# Side-chain swaps in an antibody Fv against a bacterial lipoprotein

The target is a putative periplasmic or secreted lipoprotein from bacteria, possibly a single domain of it: MPKRYTSRELIKLAEEYGWELVSVKGDHHNFKHQESRFVVTIVHPQKDVPIGRAVNTVKKIKLEVK

The starting Fv, numbered sequentially along each chain, is: VH: QVQLQESGPGLVKPSETLSLTCTVSGGSIKYSDIYWGWIRQPPGKGLEWIGSINYSGRAYYNPSLKSRVTISVDTSKNQFSLKMNSMTAADTAVYYCAREVPIYDPYSGSYVSRFFSYWGQGTLVTVSS VL: QSALTQPPSVSGAPGQRVAISCTGSSANIGSISYVHWYQQLPRTAPKLLIYGGKYRPSGVPDRFSGSQSGTSASLVITGLQPEDEADYFCQSYYYGSGIHVFGTGTKVTVL

A model of the two together, with the target as the first chain:
């Protein structure tokens, strides 16, 4: 089964891969990375991130969708 | 992770100009919404914001200090700098650089707050004859 | 510019709850401004503790919480630990002028 993530776990993963918070819009936390064209947006707090969103977000965080 | 490091002289004579540089590593300063700030703390006292700048050179200053402060940015070196003229003993403090992140309020449609996400370790500047 | 007002000190025994108030005018807190909190351990730089009035950065334990109402904000520490002995500063942003204002600071003593 795919790993399930909280928003806090996704934020920590983003930080570990060098993504930095650049703005907060409502509950939307926006992150950027020098080596990626994407903005990673994490809704926080969220205790159970839907699996499809989490999988896509993790791929962007790990720079797997360049 | 973004890291900030202050550098410059620890001793400044009265009436002279303080010059400090903050070097940013582990990330870029070239994000339009991010500001880079200088904050100081006299020994045993509270925190005072001096001013902030973004990568394009847009700067904001504490009105009480504005007449003698200039903040500048050098994107090629991933650095920003503080100059403060006419130093006196009252300016003796630890000087910090910090990364400033905005909060946007969707209801008002504007950026309504900013907070300091990362701080340098600080550098003590003593103003003495 | 008026600083945000904090009590100079608070104290508690290990395991207890302490609260730190941060009080300002409507322009500083009671408008659309959020209050942020910083912990400054002895002889160290301040570290972000709470942003946007309530969010904890990674690495900040959930025993720290923030709230605000009207022209006042509060930082609460539950389960007080010896390592929580530090200075705590609130901070706000005055959106009309772009000015940052820090609180007067609160020393937390663990008994």
């Amino acid at each position: 089964m795919p790993k399930r993530y909280t928003s806090r776990e996704l934020i920590k993963l983003a930080e570990e891969y060098g993504w930095e918070l650049v703005s907060v819009k409502g509950d939307h936390h926006n992150f950027k990375h020098q080596e990626s064209r994407f903005v990673v947006t994490i809704v926080h707090p969220q205790k159970d991130v839907p699996i499809g969103r989490a999988v896509n977000t993790v791929k962007k965080i790990k720079l797997e969708v360049k | 992770q973004v890291q900030l490091q202050e550098s410059g002289p620890g001793l400044v004579k009265p009436s002279e100009t303080l010059s400090l540089t903050c070097t940013v590593s582990g990330g870029s300063i070239k994000y339009s919404d991010i500001y880079w700030g200088w904050i100081r703390q006299p020994p045993g006292k509270g925190l005072e914001w001096i001013g902030s700048i973004n990568y394009s050179g847009r700067a904001y200053y504490n009105p009480s200090l504005k007449s003698r402060v200039t903040i500048s940015v050098d994107t090629s070196k991933n650095q920003f700098s503080l100059k403060m003229n006419s130093m006196t003993a009252a300016d003796t403090a630890v000087y910090y650089c910090a990364r400033e992140v905005p909060i946007y309020d969707p209801y008002s449609g504007s950026y309504v707050s900013r907070f300091f996400s990362y701080w340098g370790q600080g550098t003590l500047v003593t103003v003495s004859s | 510019q008026s600083a945000l007002t904090q009590p100079p000190s608070v104290s508690g025994a290990p395991g207890q709850r302490v609260a730190i108030s941060c009080t300002g005018s409507s322009a500083n807190i009671g408008s659309i401004s959020y209050v942020h909190w910083y912990q400054q351990l002895p002889r160290t730089a301040p570290k972000l503790l709470i942003y946007g009035g309530k969010y904890r950065p990674s690495g900040v334990p959930d025993r720290f919480s923030g709230s605000q109402s009207g022209t006042s904000a509060s930082l609460v520490i539950t389960g007080l630990q010896p390592e929580d002995e530090a200075d705590y500063f609130c901070q706000s942003y005055y959106y009309g002028s772009g000015i940052h204002v820090f609180g007067t600071g609160t020393k937390v003593t663990v008994l």

All structures and binding changes described here are computed predictions, not measurements.

Step 1. Heavy-chain Tyr31→Thr is paired with heavy-chain Tyr118→His. Tyr31, in CDR-H1, lies against target Val22 and Lys32, while Tyr118, in CDR-H3, has no lasting contact with the target. Predicted binding is reduced, so the starting design remains the parent sequence. Thr31 only grazes Val22, and His118 makes no regular contact. Either swap could be responsible.

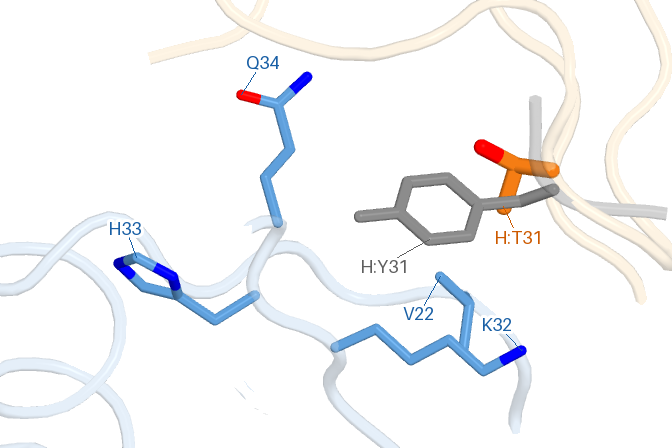
Heavy-chain Tyr31→Thr near target Val22, Lys32 and Gln34, with the old side chain in gray, the new one in orange and target residues in blue. Throughout, dashed lines are the polar contacts of just the one model drawn; the text follows the consensus of the predictions, so the two can differ.

Step 2. Heavy-chain Tyr118→Trp comes with light-chain Arg56→Gly in CDR-L2. Tyr118 is off the interface; Arg56 makes a backbone hydrogen bond to target Arg8 while holding a like charge near it. The pair reduces predicted binding and is dropped. Trp118 brushes target Glu15, and Gly56 makes a backbone hydrogen bond to target His44. Any relief of charge repulsion may be outweighed by glycine's flexibility or tryptophan's bulk.

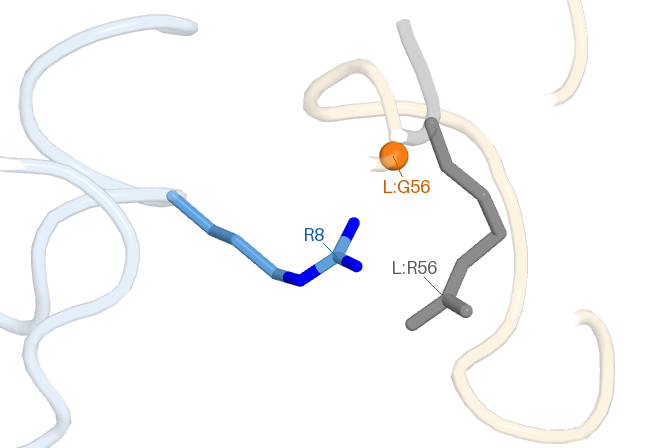
Light-chain Arg56→Gly beside target Arg8.

Step 3. Both swaps fall in CDR-H3: heavy-chain Val101→Thr and Pro106→Leu. Val101 rests on target Leu21 and Ser23, in a strand, and Pro106 on target Gly26, in the loop just beyond. Predicted binding is sharply reduced, and the parent sequence stays. The variant cannot be placed reliably on the target. Threonine brings a hydroxyl to a largely nonpolar contact and leucine removes proline's backbone restraint, so both are plausible causes.

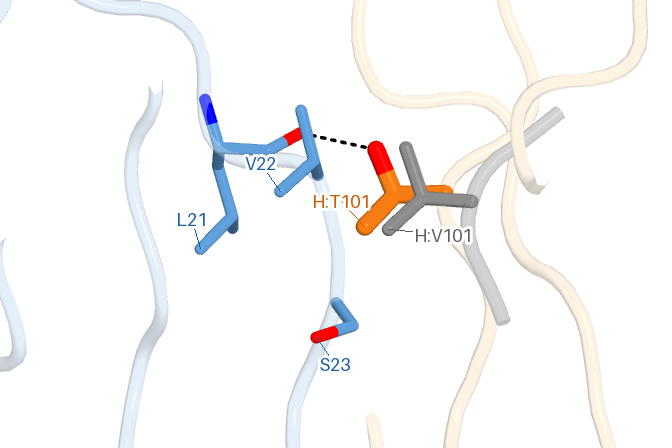
Heavy-chain Val101→Thr with target Leu21, Val22 and Ser23.

Step 4. Heavy-chain Ile34→Phe, in CDR-H1, accompanies heavy-chain Pro102→Met, in CDR-H3. Ile34 touches target Val22; Pro102 sits against target Ser23 and pairs backbone to backbone with target Val24. With both swaps, predicted binding is greatly reduced, and neither is kept. No convincing binding arrangement emerges. Larger side chains may crowd the strand, or losing proline may unsettle the backbone pairing.

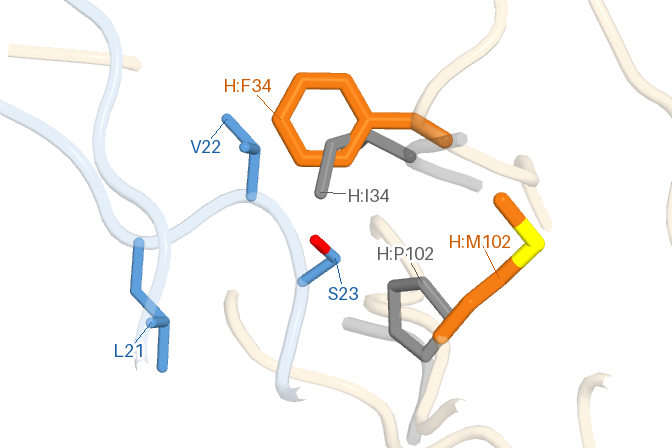
Heavy-chain Pro102→Met and Ile34→Phe near target Leu21, Val22 and Ser23.

Step 5. Heavy-chain Arg99→Glu and Val101→Pro alter the start of CDR-H3. Arg99 hydrogen-bonds to the backbone of target Leu21, the same residue Val101 leans on. Predicted binding is strongly reduced, and the pair is discarded. The complex's geometry becomes uncertain. Glutamate cannot donate arginine's hydrogen bond and would put negative charge near target Glu20, while proline could distort the loop.

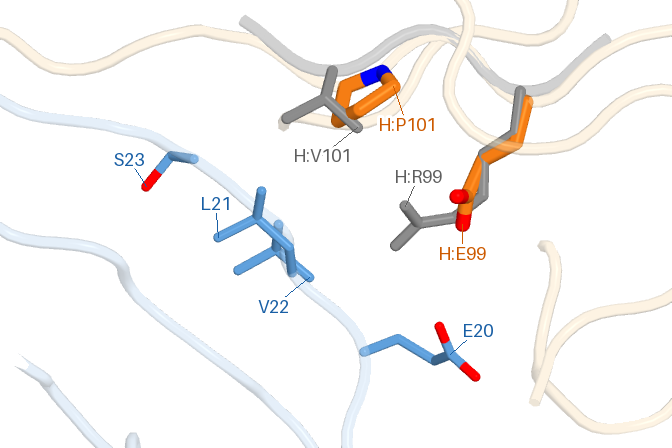
Heavy-chain Arg99→Glu and Val101→Pro, laid onto the parent pose, with target Glu20 through Ser23.

Step 6. Heavy-chain Ser28→Asp, in CDR-H1, joins heavy-chain Tyr104→Trp, in CDR-H3. Ser28 touches target Gln34; Tyr104 lies along target Lys25 and forms backbone hydrogen bonds with target Val24 and Gly26. The result is reduced predicted binding, leaving the parent sequence in place. Asp28 retains Gln34 and adds a backbone hydrogen bond to target Glu20, while Trp104 keeps Val24 and Lys25 but loses Gly26. An acid near Glu20 or an oversized ring could explain the decline.

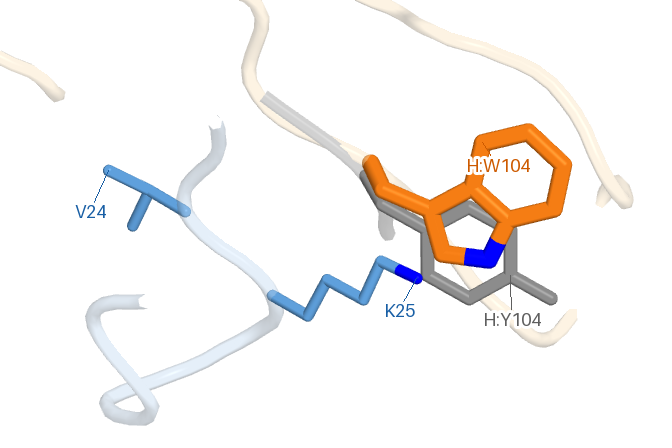
Heavy-chain Tyr104→Trp beside target Val24 and Lys25.

Step 7. Heavy-chain Pro106→Arg is made alone, replacing the ring that rests on target Gly26. Predicted binding is reduced, so proline stays. Arg106 finds no lasting partner, and heavy-chain Tyr104 loses its bond to Gly26, although light-chain Tyr55 gains contacts with target Gly26 and Pro45. A compact, rigid residue probably suits this spot better than a long cation near target Lys25.

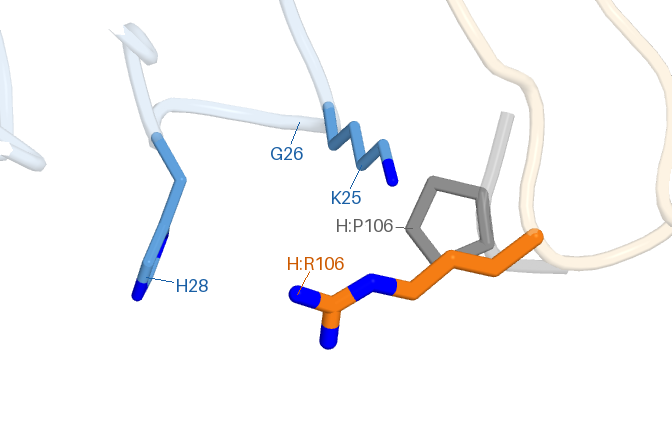
Heavy-chain Pro106→Arg near target Lys25, Gly26 and His28.

Step 8. Light-chain Tyr51→Ala changes a framework residue that both lies against target His29 and hydrogen-bonds to it. This swap reduces predicted binding and is not carried forward. Ala51 falls short of the target, light-chain Tyr55 loses target His44, and heavy-chain Phe115 shifts from target Val24 to Leu21. Tyrosine's ring and hydroxyl seem to help seat the light chain, even from outside the CDRs.

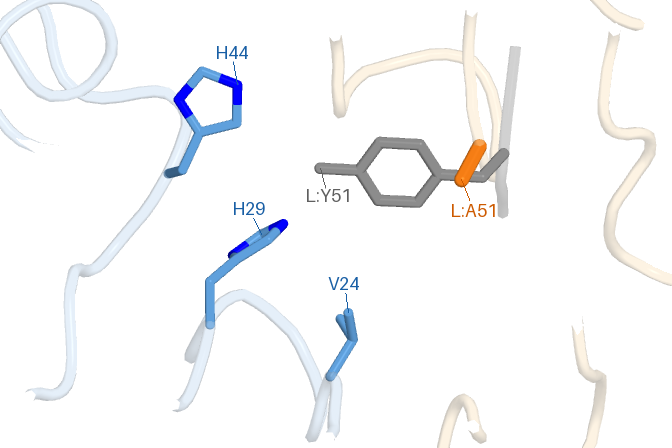
Light-chain Tyr51→Ala with target Val24, His29 and His44.

Step 9. Heavy-chain Phe115→Ser, in CDR-H3, is combined with light-chain Ser58→Glu, in CDR-L2. Phe115 covers target Val24, and Ser58 hydrogen-bonds to Glu15 on a target helix. Predicted binding is heavily reduced, and the parent sequence stands. There is no trustworthy docked structure. One swap removes a hydrophobic contact and the other would set acid against acid, but their shares of the loss cannot be separated.

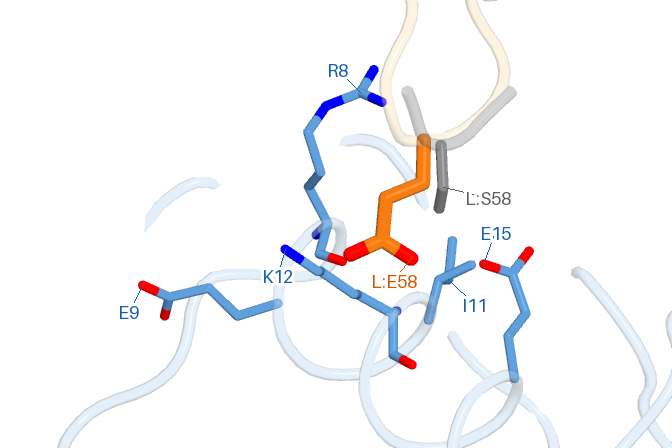
Light-chain Ser58→Glu, laid onto the parent pose, with target Arg8, Lys12 and Glu15.

Step 10. Heavy-chain Ile103→Phe enlarges a CDR-H3 residue that only skims target Val24. Predicted binding is sharply reduced, so isoleucine is retained. Yet Phe103 now lies against target Val24 and Gly26, and light-chain Tyr51 and Tyr55 also gain contacts. These additions do not explain the loss. The ring may strain the stretch of loop that pairs with the target strand.

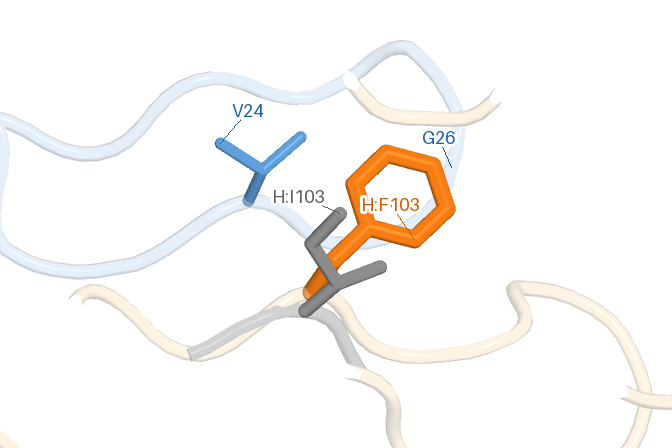
Heavy-chain Ile103→Phe beside target Val24 and Gly26.

Step 11. Heavy-chain Tyr104→Leu replaces the aromatic residue that lies along target Lys25 and bonds through its backbone to target Val24 and Gly26. Predicted binding is improved, and this variant becomes the parent sequence. Leu104 keeps the Val24 bond and the Lys25 contact, though the Gly26 bond is absent here. No new contact accounts for the gain, but a smaller aliphatic side chain may fit lysine's hydrocarbon stem more comfortably.

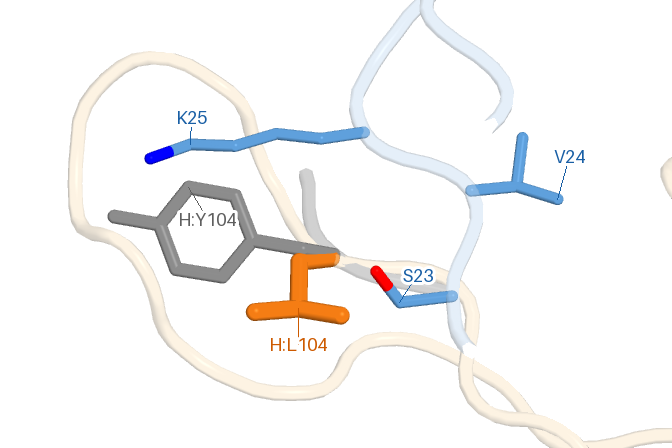
Heavy-chain Tyr104→Leu with target Ser23, Val24 and Lys25.

Step 12. Light-chain Ser33→Val changes a CDR-L1 residue with no regular target contact. Predicted binding is essentially unchanged, and the parent sequence keeps serine. Val33 also stays clear of the target, so the added hydrophobic surface presumably has nothing to bury against.

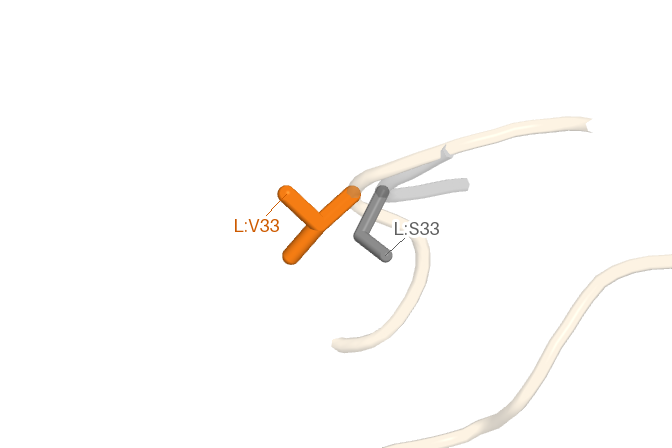
Light-chain Ser33→Val, with no target residue close enough to draw.

Step 13. Heavy-chain Leu104→Glu is tried with light-chain Pro57→Phe in CDR-L2. Leu104 contacts target Val24 and Lys25, while Pro57 just brushes target Arg8. Together they greatly reduce predicted binding, and both are dropped. Glu104 preserves leucine's contacts and adds a salt bridge to Lys25, light-chain Asp62 forms one with Arg8, and Phe57 loses touch with the target. The cost of stripping water from glutamate, or of losing proline's rigidity, may outweigh those charge pairs.

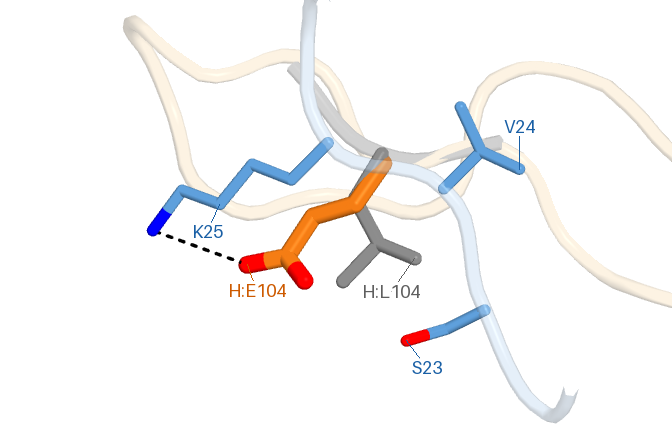
Heavy-chain Leu104→Glu with target Ser23, Val24 and Lys25.

Step 14. Heavy-chain Val101→Thr is paired with heavy-chain Leu104→Tyr. In the parent sequence, Val101 touches target Leu21, and Leu104 runs beside target Val24 and Lys25. Predicted binding is strongly reduced, and the parent is retained. The variant has no dependable placement on the target. Since Tyr104 restores the original residue, this is the starting design with Thr101 alone. The failure to dock therefore points to threonine, probably because its hydroxyl suits Leu21 poorly.

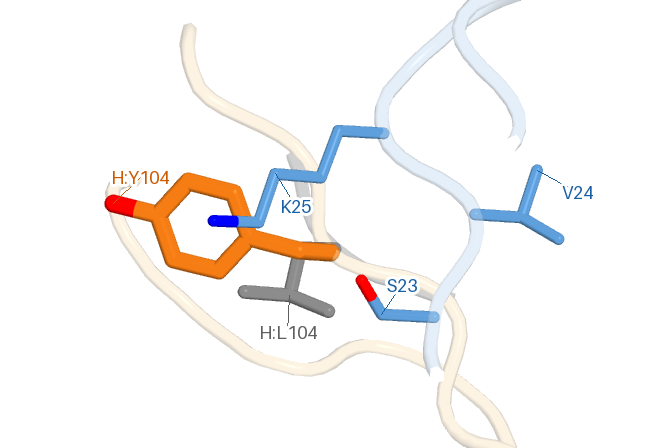
Heavy-chain Leu104→Tyr with target Ser23, Val24 and Lys25.

Step 15. Heavy-chain Asp33→Glu, in CDR-H1, comes with heavy-chain Asn54→Asp, in CDR-H2. Asp33 grazes target Val22, and Asn54 has no persistent target contact. The pair improves predicted binding, and both swaps enter the parent sequence. Glu33 settles against Val22 and forms a salt bridge with target Lys32, while Asp54 remains off the interface. Glutamate's extra methylene plausibly supplies the reach, although a contribution from Asp54 cannot be excluded.

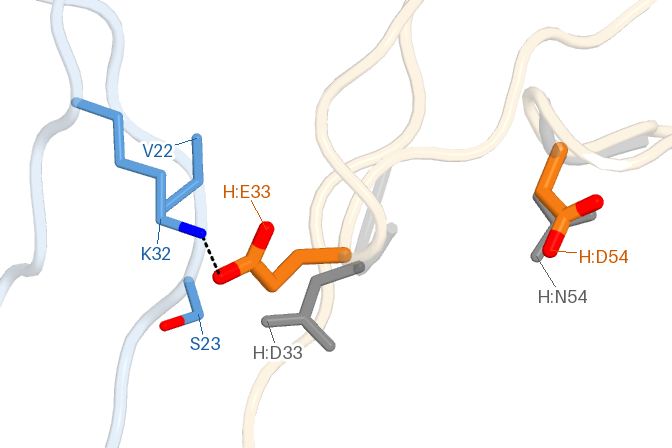
Heavy-chain Asp33→Glu and Asn54→Asp with target Val22, Ser23 and Lys32.

Step 16. Heavy-chain Tyr31→Pro replaces a ring that now touches target Glu20, Val22 and Lys32 and hydrogen-bonds to the backbone of target Gln34. Predicted binding is about unchanged, so tyrosine stays. Pro31 merely skims Val22. Heavy-chain Ser28 and Arg99 lose their bonds to Glu20, while heavy-chain Val2 and Tyr118 form new ones. This rearrangement may compensate, and it cautions against blaming the loss of Tyr31 alone for step 1.

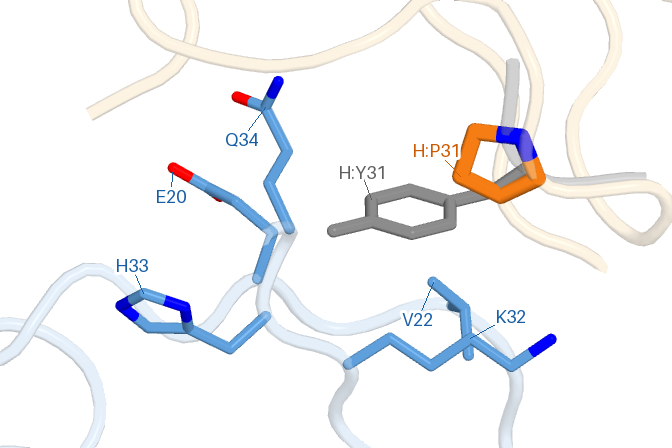
Heavy-chain Tyr31→Pro with target Glu20, Val22, Lys32 and Gln34.

Step 17. Heavy-chain Glu33→Lys reverses the charge of the residue that rests on target Val22 and pairs with target Lys32. Predicted binding is sharply reduced, and glutamate is kept. Lys33 only brushes target Val22 and Ser23, the salt bridge disappears, and heavy-chain Leu104 loses the backbone bond to target Gly26 that it has in this parent. Attraction to Lys32 has probably become repulsion, supporting a role for Glu33 in step 15.

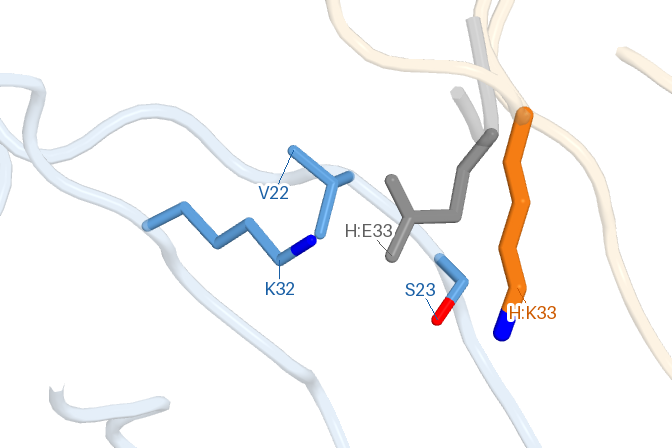
Heavy-chain Glu33→Lys with target Val22, Ser23 and Lys32.

Step 18. Heavy-chain Lys30→Gly, in CDR-H1, accompanies light-chain Tyr95→Ser, in CDR-L3. Neither original residue regularly touches the target. The swaps leave predicted binding roughly unchanged and are not adopted. Neither replacement reaches the target, which suggests that these side chains contribute little to the interface.

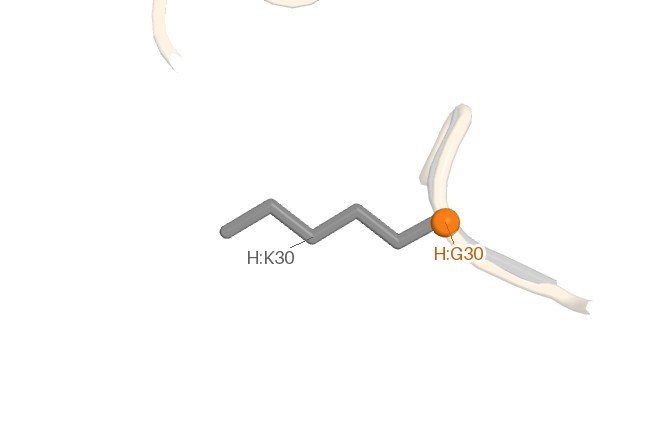
Heavy-chain Lys30→Gly, with no target residue close enough to draw.

The best design is the parent sequence from step 15, carrying heavy-chain Asp33→Glu, Asn54→Asp and Tyr104→Leu. Its interface is modelled with confidence, and its predicted binding is greatly improved over the start.

Its sequence is: VH: QVQLQESGPGLVKPSETLSLTCTVSGGSIKYSEIYWGWIRQPPGKGLEWIGSIDYSGRAYYNPSLKSRVTISVDTSKNQFSLKMNSMTAADTAVYYCAREVPILDPYSGSYVSRFFSYWGQGTLVTVSS VL: QSALTQPPSVSGAPGQRVAISCTGSSANIGSISYVHWYQQLPRTAPKLLIYGGKYRPSGVPDRFSGSQSGTSASLVITGLQPEDEADYFCQSYYYGSGIHVFGTGTKVTVL

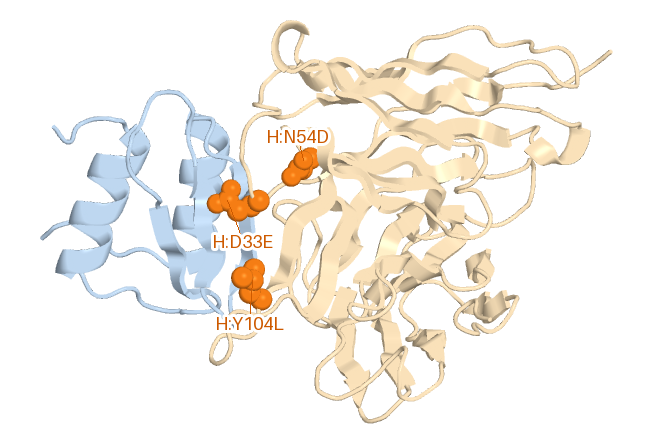
The final complex, with the target in pale blue, the binder in pale orange and side chains that differ from the start as orange spheres.

The predictions favor a binder that follows the target strand from Glu20 to Lys25 and on to Gly26. Heavy-chain positions 102 and 104 pair with it through their backbones. The preferred side chains are nonpolar and modest in size: heavy-chain Val101 against target Leu21, Ile103 near target Val24, Leu104 along target Lys25 and Pro106 over target Gly26. Heavy-chain Pro102, Ile34 and Phe115 also cover the strand and are sensible to retain, though each was changed only alongside another swap.

Around this core, the predictions favor an acid at heavy-chain 33 long enough to reach target Lys32, and a hydrogen-bonding aromatic at light-chain 51 against target His29. Heavy-chain Arg99 complements target Glu20 and the Leu21 backbone, and light-chain Ser58 offers a small donor to target Glu15, though neither was tested alone. Heavy-chain 30 and 31 and light-chain 33 and 95 tolerate the particular swaps in steps 12, 16 and 18.

The predictions disfavor positive charge at heavy-chain 33 or 106, a polar residue at heavy-chain 101, an aromatic ring at heavy-chain 103 and truncation of light-chain Tyr51. An added contact or salt bridge does not by itself mean better predicted binding; fit along the strand appears to matter more.